Scientist: The target is a MarR family transcriptional regulator from Alphaproteobacteria: MMNTVTSLMAESPEHLSPIGAGVLVAAHFGVSSDSRSFASKLGVAHALVLRECVTLAEEHQLISLENREERSQRLFYSLTAQGHDLLAKVH

The starting nanobody is: QVQLQESGGGLVQAGGSLRLSCAASGITSDDYLIAWYRQTPGKQRERIAIIFLSGKIKYVDSVKGRFTISRDDAKNTMYLQMNSLIPEDTAVYYCNLLEIDGGTLGEFWGRGTQVTVSS

Here is the predicted structure of the unmutated complex.
Amino acid sequence: MMNTVTSLMAESPEHLSPIGAGVLVAAHFGVSSDSRSFASKLGVAHALVLRECVTLAEEHQLISLENREERSQRLFYSLTAQGHDLLAKVH
Amino acid sequence: QVQLQESGGGLVQAGGSLRLSCAASGITSDDYLIAWYRQTPGKQRERIAIIFLSGKIKYVDSVKGRFTISRDDAKNTMYLQMNSLIPEDTAVYYCNLLEIDGGTLGEFWGRGTQVTVSS
């Protein structure tokens, strides 16, 4: 998992943060597909994970946010076709 | 909680300019992303301009060089300057805000403002 995160950061056409790369990898391996579960497993602040998820979805189009309706304390997400393609390059 | 209200729409001749405003109230965090969308009848809403959390700005190709998104944090107001308008720009324009506040994500929309560009 750590090697995949490192490879993903190296192959990304944008500057992916370590947390952002971790979100993608965790979703890819079925470890976590929601923001609160990821934050708990990684020991990082949930607000920071939310920022990374929004950036991955809105700026990079690598994940799709599944419950972006008004006010959510747990964000569910999945890889887009672009996200799957990026991970296939480093897998 | 967050309320968005667009203004500045209307009828304008091709080649003309309009400035849309989106007044926001109820924002409780500096951590938000602002975008303009537009929608023509029978089509899905299209995001045409965005200021990302990082502060980076992106436009769709059809409006690049003609439209400028900006924000005035002192007034909690977002703007869309629309120059060199063409009939294809006729649409309802919506402002959109995604706010991160204390581990909660909120998405908010305005009611929209009509822009009509006559030939």

Numbering each chain sequentially, without an antibody scheme, how does it sit?

Colleague: It lies across a target helix. Its Asp31 pairs with target Arg51, while Leu33, Arg47, Phe52 and Lys56 meet target Glu58 and Glu59. CDR3 reaches from target His46 to the Arg71–Gln73 loop. All structures and outcomes here are computed and would need experiments to confirm them.

Scientist: What about Thr104→Glu, in CDR3? The threonine rests on target Arg71, Ser72 and Gln73.

Colleague: The candidate ranks about level, so the parent sequence stays. Glutamate keeps those contacts and adds a salt bridge to Arg71, perhaps too exposed to matter.

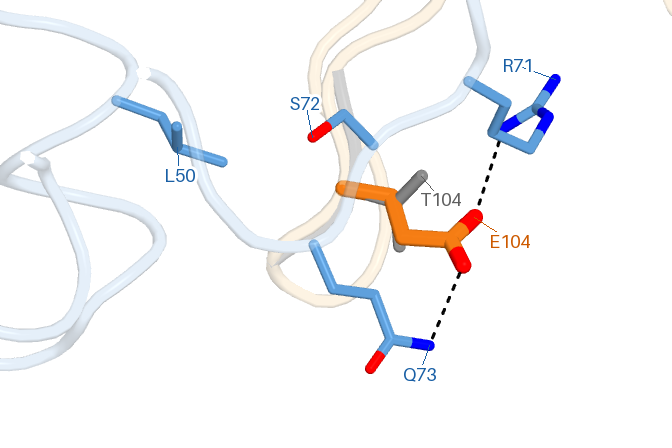
Thr104→Glu beside target Arg71, Ser72 and Gln73, with the old side chain gray, the new orange and target residues blue. The close-ups each come from a single predicted structure, whose polar contacts are dashed; the discussion ignores those that don't recur across predictions.

Scientist: And Phe52→Ile/Ser54→Val/Ile100→Phe/Phe108→Tyr? Phe52 covers target Glu58 and Glu59, Ser54 grazes Glu59, Ile100 contacts target Ala47, Leu50 and Arg51, and Phe108 has no steady partner.

Colleague: It underperforms badly in silico, with no reliable placement. Losing the ring at 52 or crowding position 100 could be responsible.

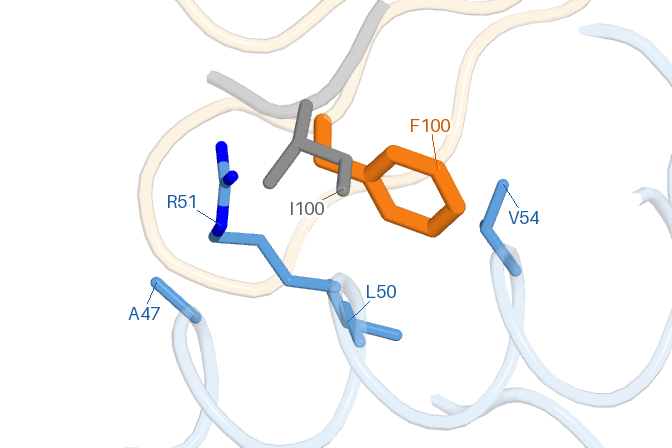
Ile100→Phe, overlaid on the earlier pose, near target Ala47, Leu50 and Arg51.

Scientist: Take Phe52→Tyr/Leu53→Met/Gly103→Leu. Besides Phe52, this changes CDR2's Leu53, against target Arg51 and Val54, and Gly103, whose backbone hydrogen-bonds to target His46.

Colleague: The modelled interface deteriorates sharply, and the pose becomes uncertain. Leucine may suit the polar His46 site poorly, but no mutation is isolated.

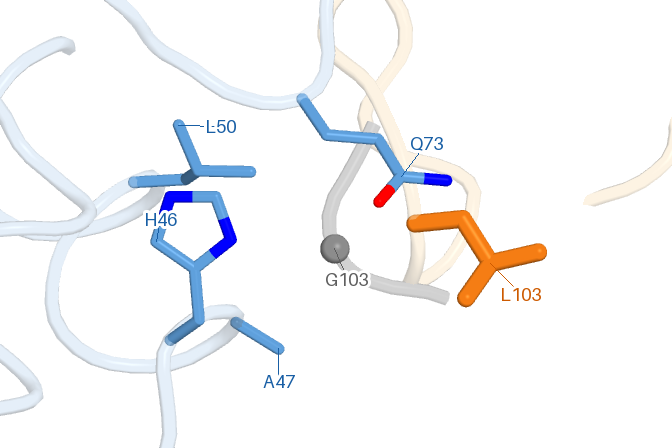
Gly103→Leu near target His46, Ala47 and Leu50.

Scientist: What of Asp31→Arg/Gly103→Val/Thr104→Ser? These contact target Arg51, His46 and the Arg71 loop, respectively.

Colleague: That candidate underperforms heavily in silico and finds no convincing pose. Arginine at 31 plausibly turns attraction to Arg51 into repulsion.

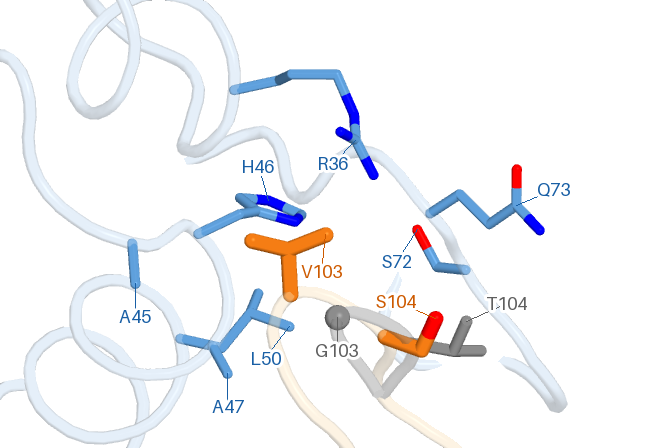
Gly103→Val/Thr104→Ser, overlaid on the earlier pose, near target His46, Ser72 and Gln73.

Scientist: How about Lys56→Arg/Lys58→Arg/Gly106→Ser? Lys56 pairs with target Glu59, Lys58 has no lasting contact, and Gly106 brushes target Arg71.

Colleague: The modelled interface improves, making this the parent sequence. Arg56 keeps the salt bridge, and binder Arg58 hydrogen-bonds to Glu59's backbone, possibly through arginine's longer reach. Ser106 still only brushes Arg71. Binder Tyr37 and Asn96 also gain hydrogen bonds to target Arg68, and Thr104 to Gln73, so the credit is uncertain.

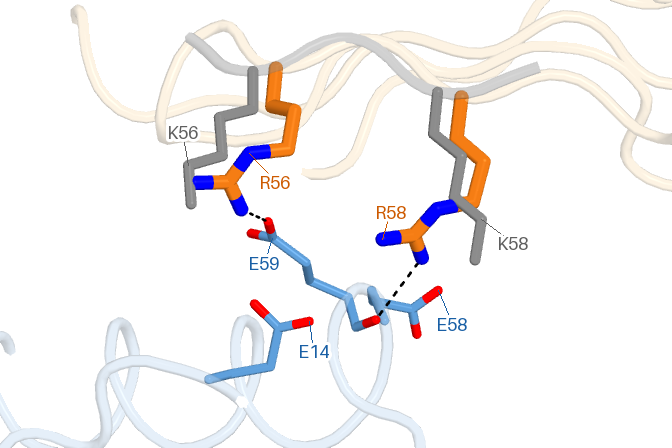
Lys56→Arg/Lys58→Arg near target Glu14, Glu58 and Glu59.

Scientist: And Leu98→Arg alone? That CDR3 leucine now leans on target Val54.

Colleague: It outperforms in silico and is carried forward. Arg98 forms a salt bridge with target Glu58, which apparently outweighs having target Arg68's positive charge nearby. Elsewhere some contacts lapse, while binder Ser54 gains a hydrogen bond to Glu59, and Glu107 a backbone bond to target Glu70.

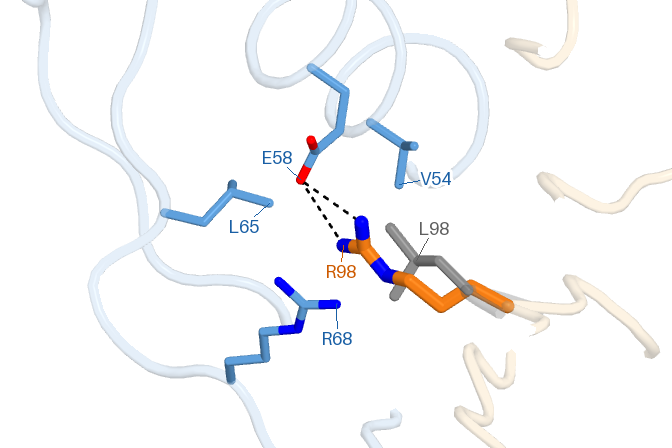
Leu98→Arg among target Val54, Glu58 and Arg68.

Scientist: Consider Phe52→Arg/Asn96→Asp/Thr104→Tyr/Glu107→Arg. Phe52 covers the target glutamates, Thr104 bonds to target Gln73, and Asn96 grazes target Arg68, which pairs with Glu107.

Colleague: The modelled interface deteriorates severely, leaving no dependable pose. Reversing the charge at 107 probably repels Arg68, though the other mutations may contribute.

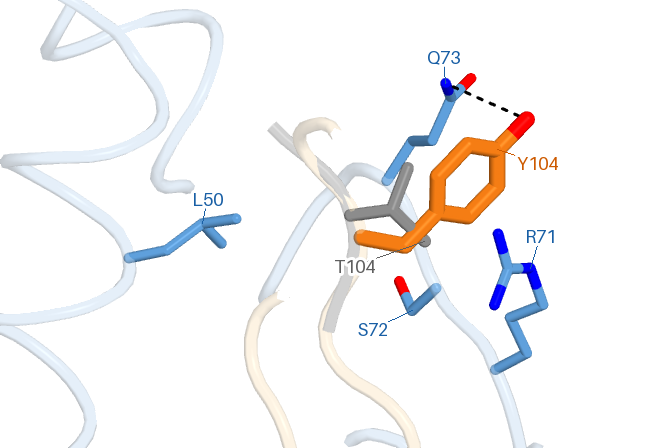
Thr104→Tyr beside target Arg71, Ser72 and Gln73.

Scientist: What about Asp31→Ser/Phe52→Leu/Asn96→Val/Thr104→Val? Asp31 pairs with target Arg51, and the others sit as just described.

Colleague: It underperforms by a wide margin in silico. Ser31 offers a hydrogen bond instead of the salt bridge, Leu52 still touches both glutamates, Val96 has no steady contact, and Val104 loses Gln73. Several weakened contacts may add up.

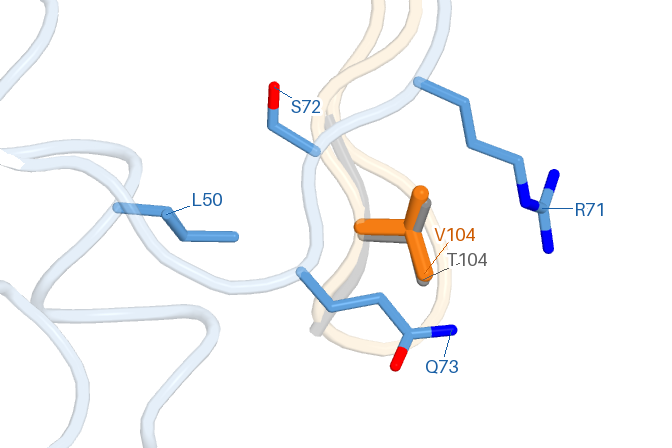
Thr104→Val beside target Arg71 and Gln73.

Scientist: Suppose we revert Arg56→Lys. The arginine lies against target Glu59 and pairs with it.

Colleague: The ranking holds steady, and the parent sequence keeps arginine. Lysine pairs with target Glu14 instead, suggesting that the partner at 56 is interchangeable.

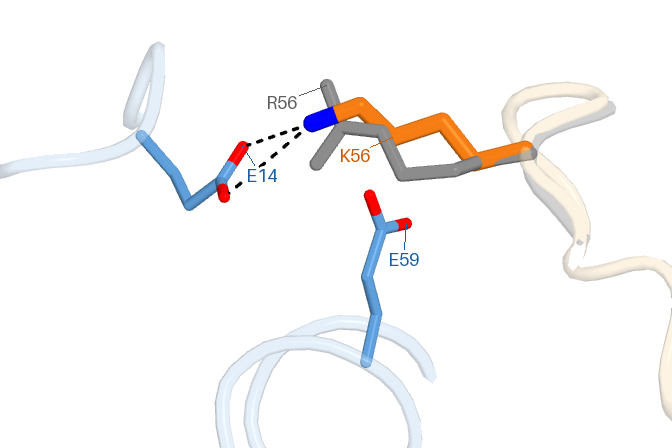
Arg56→Lys near target Glu14 and Glu59.

Scientist: And Leu53→Gly/Arg98→Tyr/Ser106→Asp/Glu107→Pro? Leu53 contacts target Arg51 and Val54, Arg98 pairs with target Glu58, Ser106 skims target Glu70 and Arg71, and Glu107 holds Arg68 and Glu70.

Colleague: The modelled interface deteriorates greatly, with no trustworthy placement. Likely costs include two salt bridges and Leu53's packing; proline also cannot donate a backbone hydrogen bond.

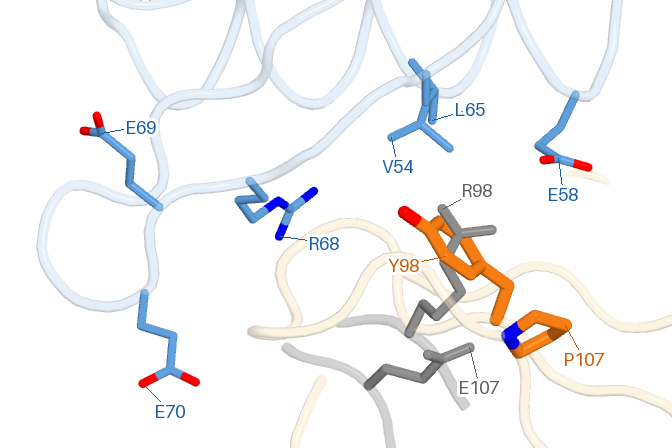
Arg98→Tyr/Glu107→Pro near target Glu58, Arg68 and Glu70.

Scientist: How does Asp31→Ser/Leu33→Phe/Leu53→Trp/Arg58→Leu fare? The first three line target Arg51, Val54 and Glu58, and binder Arg58 bonds to target Glu59's backbone.

Colleague: It underperforms markedly in silico, without a settled pose. Two added rings may crowd the helix while polar anchors disappear.

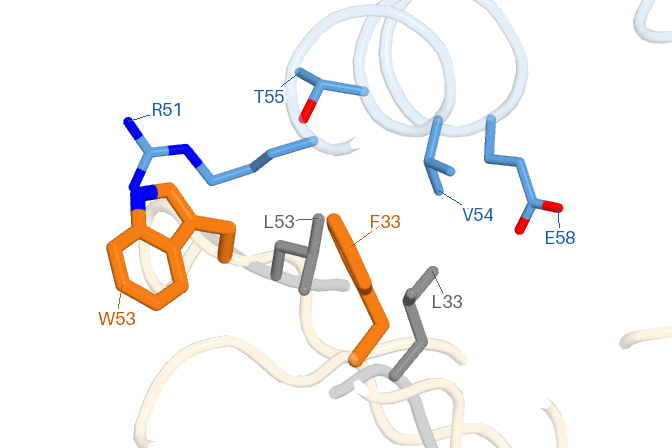
Leu33→Phe/Leu53→Trp against target Arg51, Val54 and Glu58.

Scientist: What of Leu53→Phe/Arg56→Tyr/Ser106→Leu/Glu107→Asp? Leu53 meets target Arg51 and Val54, Arg56 meets Glu59, and the CDR3 pair borders target Arg68, Glu70 and Arg71.

Colleague: It roughly ties, leaving the parent sequence in place. Phe53 keeps leucine's partners, Tyr56 rests on Glu59, Leu106 contacts Arg71, and Asp107 retains the salt bridge and backbone bond. Added packing may offset the lost charge at 56.

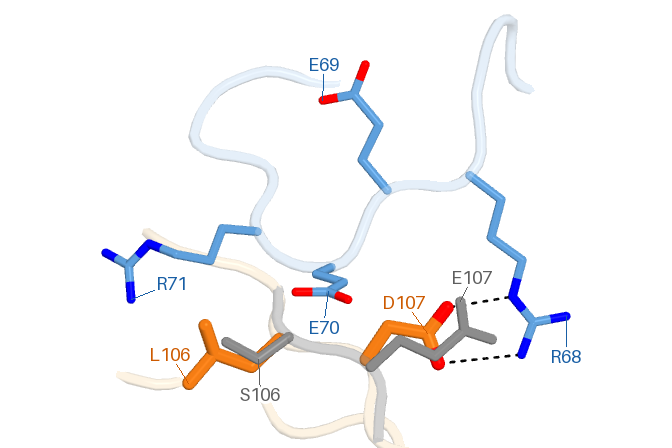
Ser106→Leu/Glu107→Asp beside target Arg68, Glu70 and Arg71.

Scientist: Take Phe52→Ile/Asn96→Glu/Gly103→Lys/Leu105→Met. The first three sit by the target's glutamates, Arg68 and His46; Leu105 nestles against target Val54 and Leu75 and bonds to Ser72's backbone.

Colleague: The modelled interface deteriorates steeply, and no clear pose emerges. Lys103 might be repelled by target Arg36, but the mutations at 52 and 105 are suspects too.

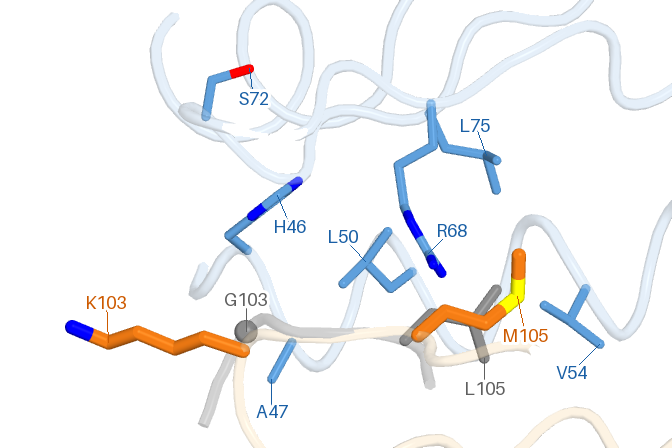
Gly103→Lys/Leu105→Met near target His46, Val54 and Leu75.

Scientist: And Asp31→Tyr/Leu33→Arg/Gly103→Asp/Thr104→Glu? Asp31 pairs with target Arg51, Leu33 touches target Val54 and Glu58, Gly103 bonds to His46, and Thr104 contacts Arg71 and Gln73.

Colleague: This one outperforms in silico and becomes the parent sequence. Tyr31 lies against Arg51 and hydrogen-bonds to it. Arg33 forms a salt bridge with Glu58 as binder Arg47 loses its own. Asp103 contacts target Arg36 and bonds to His46, while Glu104 stays against Arg71 and Gln73. Better charge matching may help. Glu104 made little difference alone earlier, which points tentatively to the other three.

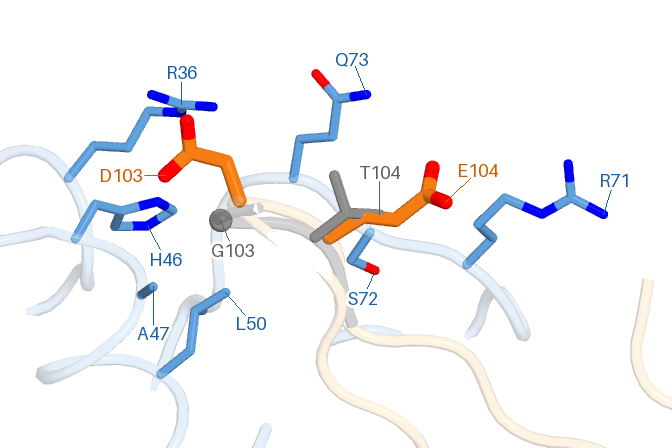
Gly103→Asp/Thr104→Glu near target Arg36, His46, Arg71 and Gln73.

Scientist: What about Phe52→Leu/Leu53→Phe/Arg56→Phe/Asp103→Arg? Phe52 and Leu53 lie along the target helix, Arg56 holds target His15 and Glu59, and Asp103 meets Arg36 and His46.

Colleague: It underperforms drastically in silico and cannot be placed confidently. Rings at 53 and 56 were tolerated before, so suspicion falls on losing Phe52 or putting a positive charge near Arg36.

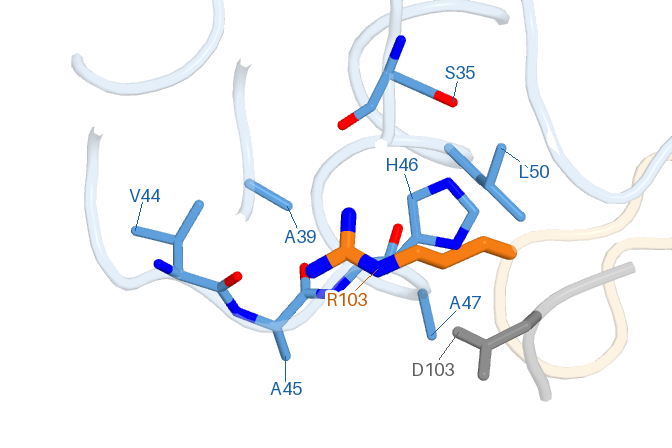
Asp103→Arg, overlaid on the earlier pose, near target Ala45, His46 and Ala47.

Scientist: And Tyr31→Phe/Leu53→Phe/Ile100→Tyr/Leu105→Lys? Tyr31 bonds to target Arg51, and the others cover target Leu50, Arg51, Val54 and Leu75.

Colleague: The modelled interface deteriorates substantially, and the nanobody shifts. Phe31 touches Arg51 and Val54 without the hydrogen bond, Phe53 and Tyr100 move onto Val54 and Glu58, and Lys105 only grazes Glu58. Charging Leu105's hydrophobic site may drive the rearrangement.

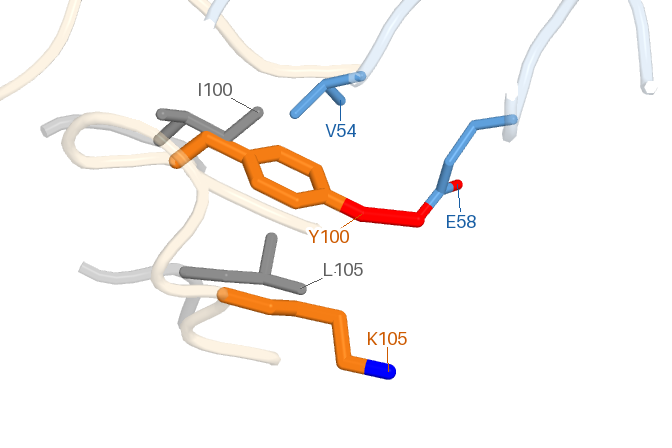
Ile100→Tyr/Leu105→Lys near target Val54 and Glu58, with the old binder overlaid on the new pose.

Scientist: Which design is best overall?

Colleague: The one combining Asp31→Tyr/Leu33→Arg/Lys56→Arg/Lys58→Arg/Leu98→Arg/Gly103→Asp/Thr104→Glu/Gly106→Ser. It far outperforms the start in silico, with a confidently predicted interface: QVQLQESGGGLVQAGGSLRLSCAASGITSDYYRIAWYRQTPGKQRERIAIIFLSGRIRYVDSVKGRFTISRDDAKNTMYLQMNSLIPEDTAVYYCNLREIDGDELSEFWGRGTQVTVSS

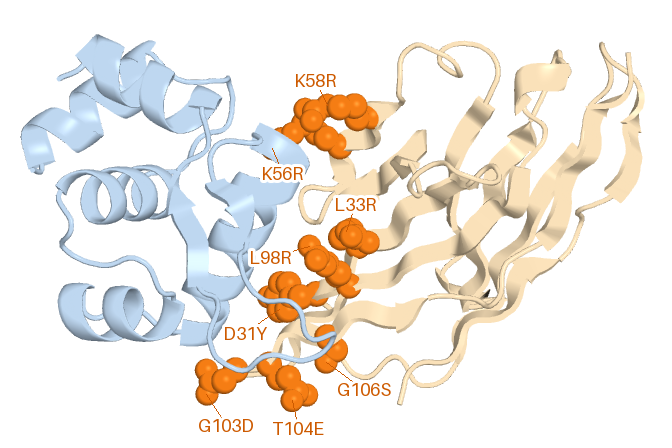
The final complex, target pale blue and binder pale orange, with changed side chains as orange spheres.

Scientist: So what does this target want?

Colleague: The predictions favor arginines at binder positions 33, 58 and 98 around target Glu58 and Glu59, with the clearest evidence for 98; position 56 is more forgiving. They favor hydrophobic Leu53, Ile100 and Leu105 over the target's Leu50, Val54 and Leu75 patch, a hydrogen-bonding residue such as Tyr31 at target Arg51, and acidic residues at 103 and 107, near target Arg36 and Arg68.

Phe52 seems worth keeping, since every candidate replacing it fares much worse, though always alongside other mutations. With the same caveat, avoid positive charge at 31, 103, 105 and 107, hydrophobic side chains at 103, and aromatic rings at 100.